# Mutations in an antibody Fv modelled against eIF3m

The target was eukaryotic translation initiation factor 3 subunit M (eIF3m) from Schizosaccharomyces pombe: DDEQSFAFLLEAVKMDNSTADEAVRELVQRAVNSPKYFFFDDIVTLPPVQQLEQSTLQLLGILSGGMTDDYVSWVAENHAHCQHQKFDEDAIARKMKLLTIASLATQAPNNTLSYGDVAKSLKIDENEVELWIIDVIRAGLVEGRMSQLTKTLSIHRSSY

The starting Fv, numbered sequentially along each chain, with H: and L: distinguishing its residues from the target's: VH: EVTLKESGPALVKPTQTLTLTCTFSGFSLSTRGVGVGWIRQPPGKALEWLANIYWNDDKYYNPSLKNRLTISKDTSKNQVVLTMTNMDPVDTATYYCARIYYGYFDYWGQGTMVTVSS VL: DIQMTQSPSSLSASVGDRVTITCLASQSISSYLAWYQQKPGKAPKLLIYAASSLQSGVPSRFSGSGSGTDYTLTISSLQPEDFATYYCQQSYSTPRTFGGGTKVEIK

Predicted starting complex, target first:
């Protein structure tokens, strides 16, 4: 239901470059807060989106190609902006961790990503890594096989 | 051990440009997520934030001083530089640099006193 | 700009006393607040971040509380080394701003 209304909104903004400012802002807010939306190139390139505030455009750039640490430094200077735009800082932080794992997986040598590298990049304890990997697989961003014995993810496919 | 140290002139004449250098060790601005900020404190008065710079070269300035301030970094030298134009006696203060970690100033330099006087 | 009003501007207290310092923001800052201790001739030292989180290496007698516009630093049992000026600082909105300070004197 919410996914269907989001898809309609996205298509409406795609079809009409003069879409009302309120609708464009709703699209962005729903995309950044959604636990299910990950591909921000589709949004950041839209002409009406490019007219939004610099801080919003910076966030969309981070979501389209950055990593967790890009978000950490950006949000440290943008708490008021997030509150005004109704961006959920915790939801975005979680999304950035999933996107970071997907980016690491795409770049992993020999299609093998160590739990240590994930823990270091996300700044989390290594014992938390498998839960995050399960989530990134459930999100459809990565396909692969976990091994607790070797503490690695063998990557079969990365969509990101 | 994180350390930061400010250097620059102790005395500046009105209208001159102040250049301050923060040299740090124990961390690098090639490390993702960290930054360095500048804060000043006039004698006997409260602290005033000036500018922040992050590892990815993002920069933030106090709007009341934005036309007078320039912040830059040299990652290879572990340095951050602050330039402040058109100095006035009201700018007399101790100037601190500090590391930014998760948005807070967690390590500070000892400060350098800058007096603006003819 | 968000104005940070500290009270009191100074206080005297005995070793062992509970001391409270308040910081009022001119608008809600959603707990994006830090407390710093500054001893004479020295740089500030971070005590509390995110309104209530204790910085590593800071004694547990220091605590922070509050929300919205109203924030408090508490020293549960004042020690001789706590003689200092204390500042709050909001990191919610640019420019980051500091309170005017509270000077704590041990008597």
């Amino acid at each position: 239901d919410d996914e269907q209304s989001f898809a309609f909104l996205l298509e409406a903004v795609k079809m009409d470059n003069s879409t009302a400012d309120e609708a464009v802002r709703e699209l962005v807010q729903r995309a950044v807060n959604s636990p299910k939306y990950f591909f921000f190139d589709d949004i950041v390139t839209l002409p009406p989106v490019q007219q939004l505030e610099q801080s919003t455009l910076q966030l969309l750039g981070i979501l389209s190609g950055g990593m967790t640490d890009d978000y950490v430094s950006w949000v440290a200077e943008n708490h008021a902006h997030c509150q005004h735009q109704k961006f959920d800082e915790d939801a975005i932080a979680r999304k950035m961790k999933l996107l970071t794992i997907a980016s690491l997986a795409t770049q992993a040598p020999n299609n093998t990503l160590s739990y240590g590298d994930v823990a270091k990049s996300l700044k989390i304890d290594e014992n938390e890594v498998e839960l995050w990997i399960i989530d990134v697989i459930r999100a459809g961003l990565v396909e692969g096989r976990m091994s607790q014995l070797t503490k690695t993810l063998s990557i079969h496919r990365s969509s990101y | 051990e994180v350390t930061l140290k400010e250097s620059g002139p102790a005395l500046v004449k009105p209208t001159q440009t102040l250049t301050l250098t923060c040299t740090f060790s124990g961390f690098s601005l090639s490390t993702r997520g960290v930054g360095v900020g500048w804060i000043r404190q006039p004698p006997g008065k409260a602290l005033e934030w000036l500018a922040n710079i992050y590892w990815n070269d993002d920069k933030y300035y106090n709007p009341s001083l934005k036309n007078r301030l320039t912040i830059s970094k040299d990652t290879s030298k572990n340095q951050v530089v602050l330039t402040m134009t058109n100095m006035d006696p009201v700018d007399t203060a101790t100037y601190y640099c500090a590391r930014i970690y998760y948005g807070y100033f967690d390590y500070w330099g000892q400060g350098t006193m800058v007096t603006v006087s003819s | 700009d968000i104005q940070m009003t500290q009270s009191p501007s100074s206080l005297s207290a005995s070793v062992g006393d509970r001391v409270t310092i308040t910081c009022l923001a001119s608008q809600s800052i959603s707990s994006y607040l830090a407390w710093y201790q500054q001893k004479p001739g020295k740089a500030p030292k971070l005590l509390i971040y995110a309104a209530s989180s204790l910085q590593s290496g800071v004694p547990s007698r220091f605590s922070g509380s509050g929300s919205g516009t109203d924030y408090t630093l508490t020293i549960s049992s004042l020690q001789p080394e706590d003689f200092a000026t204390y500042y709050c600082q909001q990191s919610y909105s640019t420019p980051r701003t500091f309170g005017g300070g509270t000077k704590v004197e041990i008597k």

All structures and binding changes came from a model's assessment of each variant's interface, not from measurement.

## L:R96W

With L:R96W, predicted binding was far weaker than for the starting design, which remained the reference. L:Arg96 in CDR-L3 had formed a salt bridge with Glu77 on a target helix. The tryptophan candidate could not be placed reliably, so its contacts were unknown, but losing the charge pair was a plausible cause.

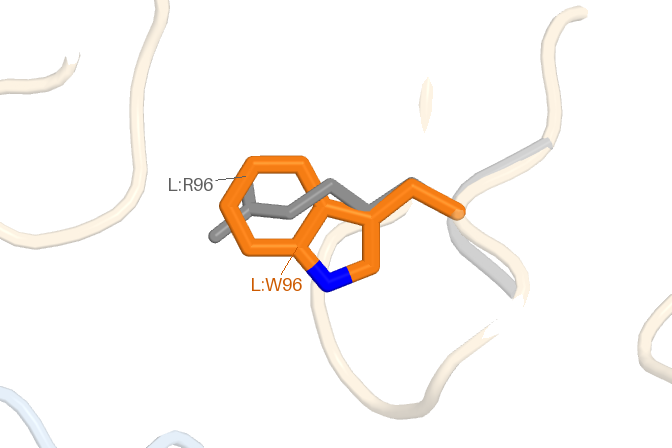
L:R96W, with the old binder overlaid on the new pose and the old side chain gray, the new orange and target residues (none close enough here) blue. Throughout, dashed lines are the polar contacts of just the one model drawn; some don't hold up in repeat predictions, and the text doesn't count them.

## H:T31D + H:Y101P

H:T31D + H:Y101P left the modelled interaction essentially unchanged and was not kept. Neither original residue had a steady target contact, nor did the new aspartate. The proline grazed Val72, and the backbone of H:Gly33 gained a hydrogen bond to Ser73.

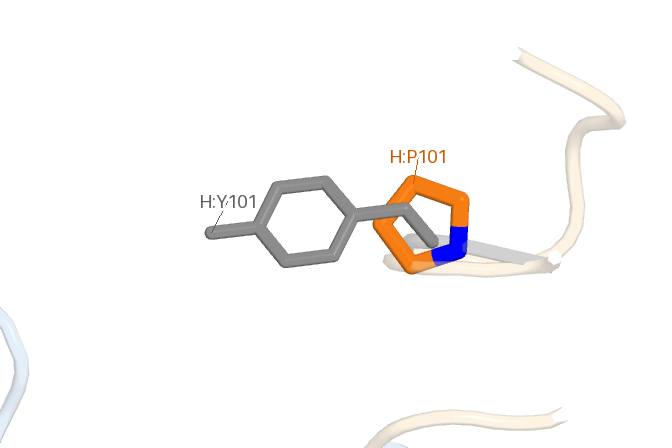
H:Y101P, with no target residue near enough to draw.

## H:T31D

The candidate carrying H:T31D alone was predicted to bind better and became the reference. This CDR-H1 position gained a negative charge, but neither threonine nor aspartate touched the target consistently, so direct contacts did not explain the improvement.

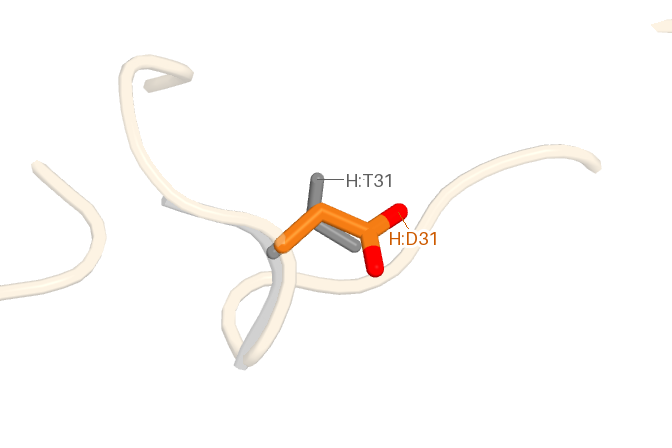
H:T31D, with no target residue within drawing range.

## L:T94N

L:T94N made no appreciable difference to predicted binding, and threonine was retained. L:Thr94 had only brushed Glu77, whereas the asparagine amide formed a hydrogen bond with it. Glu77 already had several polar partners, so another may have added little.

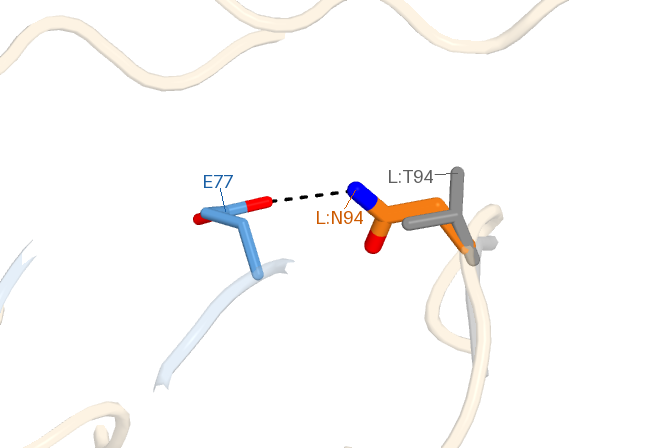
L:T94N beside the target's Glu77.

## L:S30Y + L:T94L

The modelled interaction became weaker with L:S30Y + L:T94L, and the reference stood. Tyrosine packed against Gln83, which serine had scarcely reached, while leucine remained marginal to Glu77. Elsewhere, the H:Gly33 backbone gained a hydrogen bond to Ser73, but Asp69 lost its salt bridge with H:Arg32 and its packing with H:Trp55. Those losses may have outweighed the gains.

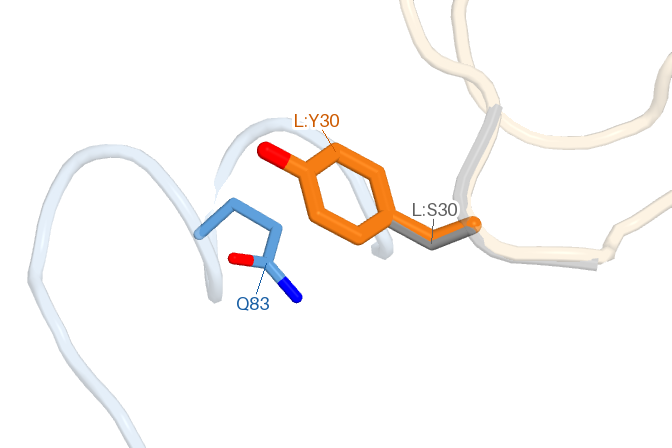
L:S30Y beside the target's Gln83.

## H:R32Y + H:Y101D

By the model, H:R32Y + H:Y101D was about as likely to bind as the reference, and it was set aside. Tyrosine preserved the packing on Asp69 and the backbone hydrogen bond to Lys123, but gave up arginine's salt bridges with Asp69 and Asp70. H:Asn56 gained a hydrogen bond to Asp70, and position H:101 still had no stable contact. The salt bridges were apparently either dispensable or compensated.

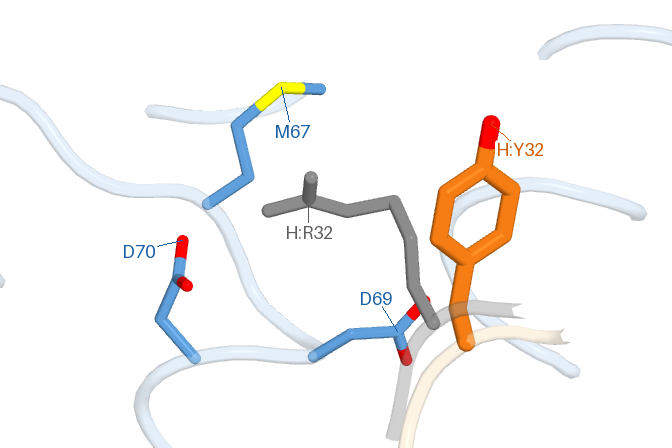
H:R32Y with the target's Met67, Asp69 and Asp70.

## H:D58Y

Predicted binding held level with H:D58Y, which was not carried forward. The aspartate in CDR-H2 had lacked a steady partner, while the larger ring rested against Gln58. H:Tyr102 also gained packing on Lys123, but the H:Arg32 backbone lost its hydrogen bond to that lysine and H:Trp55 no longer packed on Asp69, suggesting an even trade.

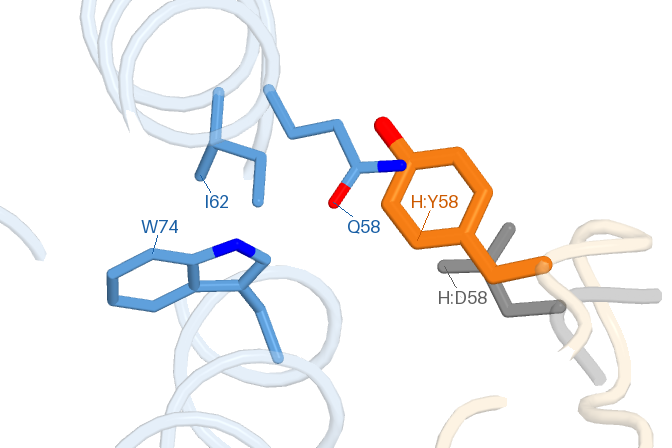
H:D58Y with the target's Gln58, Ile62 and Trp74.

## H:Y101E

H:Y101E was expected to be a slightly stronger binder and became the reference, retaining H:T31D. Neither side chain at this CDR-H3 position made a persistent target contact. Longer-range attraction between the glutamate and nearby Lys123 was conceivable, but the contacts themselves offered no explanation.

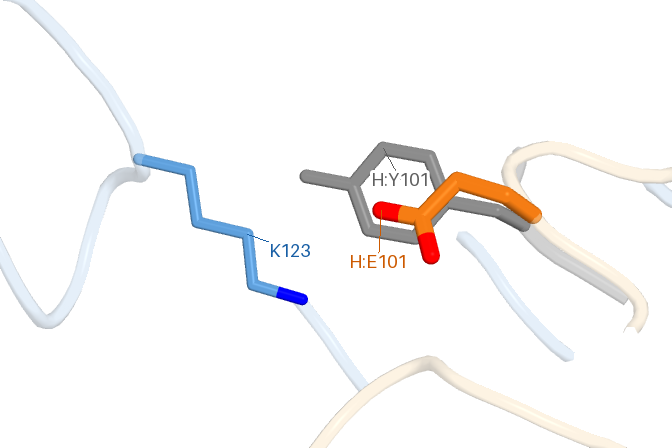
H:Y101E with the target's Lys123.

## H:D31E + H:E101D + L:S30Y

H:D31E + H:E101D + L:S30Y was predicted to bind about as well as the reference and did not replace it. Both heavy-chain mutations conserved charge at positions without steady contacts before or after. L:Tyr30 turned a glancing contact with Gln83 into packing, while L:Tyr32 lost its hydrogen bond to His79, possibly cancelling any benefit.

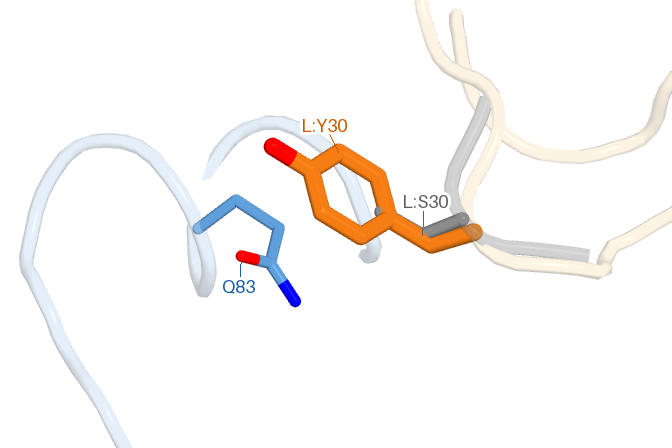
L:S30Y with the target's Gln83.

## H:E101D + H:Y102W

With H:E101D + H:Y102W, the modelled interaction grew slightly weaker, and the pair was dropped. Tryptophan kept the tyrosine's packing on Val72 and extended it to Lys123, which H:Asp101 now also grazed. H:Asn56 gained a hydrogen bond to Asp70. These added contacts did not account for the decline.

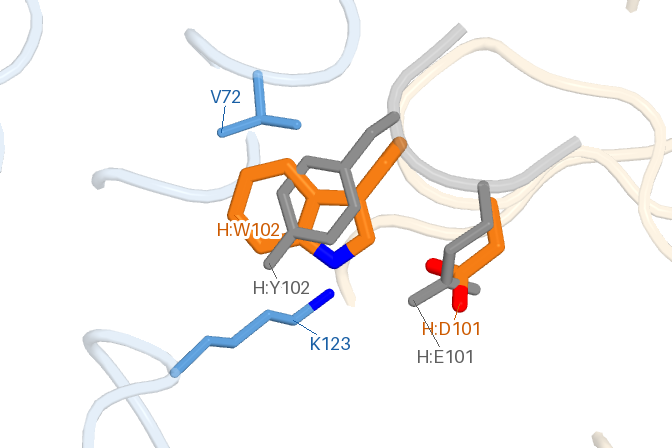
H:Y102W + H:E101D with the target's Val72 and Lys123.

## H:Y54H + H:W55Y + L:Y32K + L:T94Y

The candidate H:Y54H + H:W55Y + L:Y32K + L:T94Y was predicted to bind far worse and was discarded. H:His54 kept the hydrogen bond and packing with Glu77 but no longer lay against Ser73. H:Tyr55 still packed on Asp70 and added a hydrogen bond there, yet lost tryptophan's packing on Asp69 and hydrogen bond to Ser73. L:Lys32 stayed against His79 without tyrosine's hydrogen bonds to His79 and Glu89.

L:Tyr94 packed on and hydrogen-bonded to Glu77, which threonine had only skimmed. H:Asp58 gained packing on Gln58, and H:Tyr60 gained hydrogen bonds to Gln58 and Asn78. However, H:Arg32 lost its salt bridge with Asp69, H:Asn52 its hydrogen bond to Glu77, and L:Tyr92 its packing on Gln83. The original aromatics probably fitted this helical surface better, although no mutation was isolated.

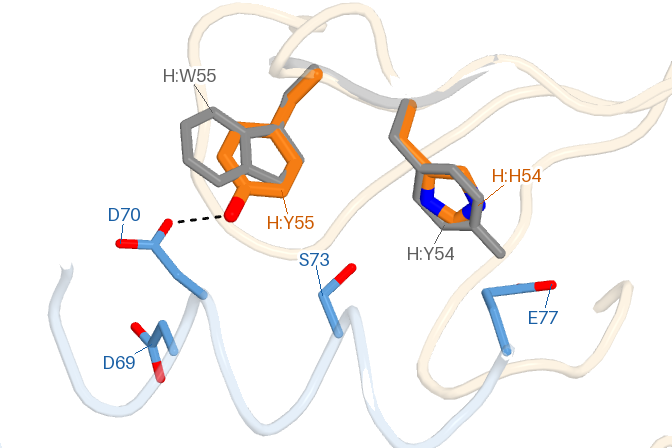
H:W55Y + H:Y54H with the target's Asp69, Asp70, Ser73 and Glu77, the old binder overlaid on the new pose.

## H:G35A + H:D58E + H:E101D + L:S30Y

H:G35A + H:D58E + H:E101D + L:S30Y made predicted binding slightly stronger, and all four mutations entered the reference. L:Tyr30 again packed on Gln83 where serine had hardly touched it, and the longer H:Glu58 just reached Gln58. Positions H:35 and H:101 had no steady contacts in either form. Because L:S30Y had also appeared in unsuccessful candidates, its packing could not be given the credit.

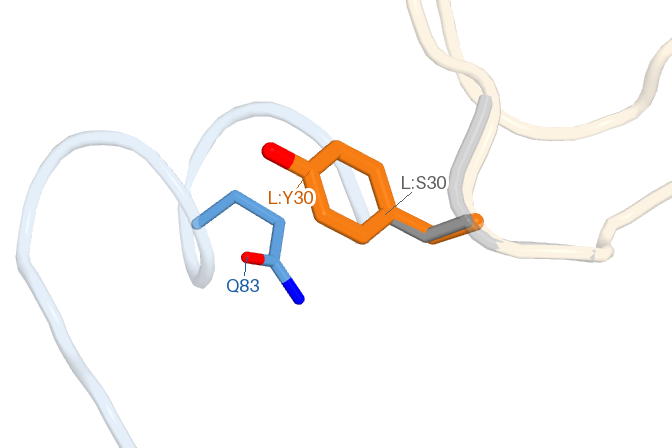
L:S30Y next to the target's Gln83.

## H:Y102L + H:Y107V + L:T94I

By the model, H:Y102L + H:Y107V + L:T94I was slightly more likely to bind, and it became the reference. Leucine replaced tyrosine's packing on Val72 with light contacts to Val72 and Ala76, both small and nonpolar. Position H:107 still lacked a steady contact, and L:Ile94, like threonine, merely brushed Glu77. H:Arg32 gained packing on Met67, which may have helped but could not be traced to one mutation.

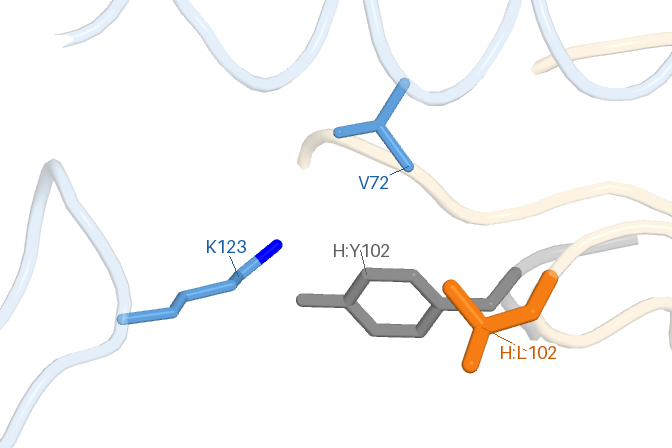
H:Y102L with the target's Val72 and Lys123.

## H:W55H + H:N56Y + H:Y60K

H:W55H + H:N56Y + H:Y60K was expected to be a much weaker binder, leaving the reference in place. H:Trp55 had covered Asp69 and Asp70 and hydrogen-bonded to Ser73, H:Asn56 had grazed Asp70, and H:Tyr60 had packed on Glu77. The candidate's placement was too uncertain to assign new contacts. Replacing two large aromatics plausibly deprived CDR-H2 of much of its packing surface.

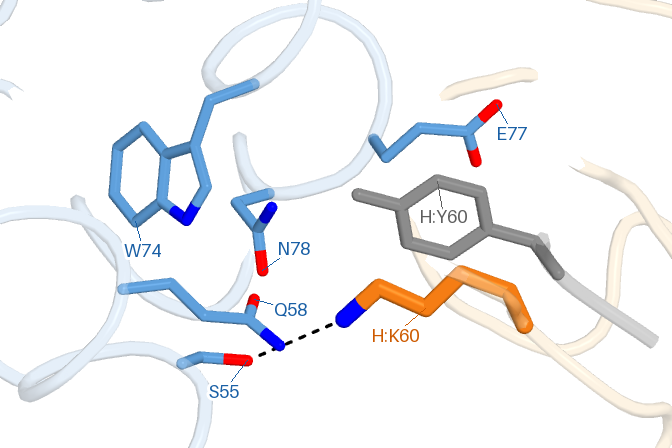
H:Y60K with the target's Ser55, Gln58, Trp74, Glu77 and Asn78.

## H:N52H + H:E58Y + L:Y92I

The modelled interaction became far weaker with H:N52H + H:E58Y + L:Y92I, and none was kept. Histidine preserved asparagine's hydrogen bond to Glu77 and added packing, while H:Tyr58 replaced the reference's hydrogen bond to Gln58 with packing. L:Ile92 retained packing on His79 and Ala80 and the backbone hydrogen bond with Ala80, but lost Gln83.

Elsewhere, H:Arg32 lost its packing on Met67 and backbone hydrogen bond to Lys123, and H:Trp55 its packing on Asp69. Such scattered losses suggested a shift in how the Fv sat.

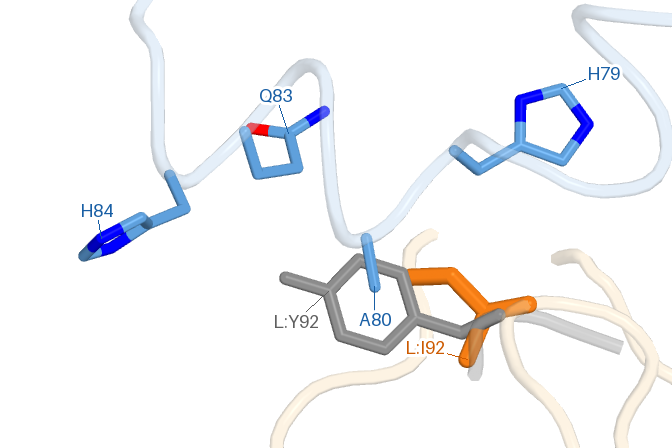
L:Y92I with the target's His79, Ala80, Gln83 and His84.

## The final design and what the predictions favored

The best design carried H:T31D + H:G35A + H:D58E + H:Y101D + H:Y102L + H:Y107V + L:S30Y + L:T94I and was predicted to bind far better than the start.

Its sequence was: VH: EVTLKESGPALVKPTQTLTLTCTFSGFSLSDRGVAVGWIRQPPGKALEWLANIYWNDEKYYNPSLKNRLTISKDTSKNQVVLTMTNMDPVDTATYYCARIDLGYFDVWGQGTMVTVSS VL: DIQMTQSPSSLSASVGDRVTITCLASQSIYSYLAWYQQKPGKAPKLLIYAASSLQSGVPSRFSGSGSGTDYTLTISSLQPEDFATYYCQQSYSIPRTFGGGTKVEIK

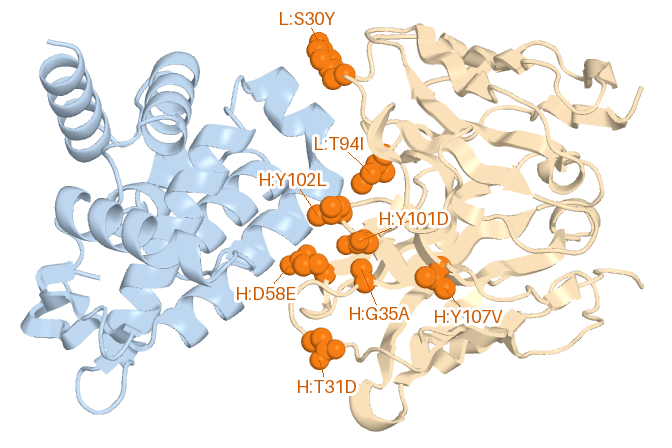
The final complex, with the target pale blue, the binder pale orange and side chains differing from the start as orange spheres.

The predictions favored surrounding Glu77 with a positive charge from L:Arg96, hydrogen bonds from H:Asn52 and H:Tyr54, and aromatic packing from H:Tyr54 and H:Tyr60. On one side, H:Trp55 and H:Arg32 covered Asp69 and Asp70, although tyrosine was tolerated at H:32 alongside H:Y101D. On the other, L:Tyr32 hydrogen-bonded to His79 and Glu89, and L:Tyr92 packed on His79, Ala80 and Gln83.

Predicted gains came from outside this core. Only aspartate at H:31 and, slightly, glutamate at H:101 helped in isolation, while H:Glu58, H:Leu102 and L:Tyr30 were favored only within combinations. Extra contacts alone were no guarantee of improvement. The changes to avoid were tryptophan in place of L:Arg96 and combinations replacing the core aromatics of CDR-H2, CDR-L1 or CDR-L3.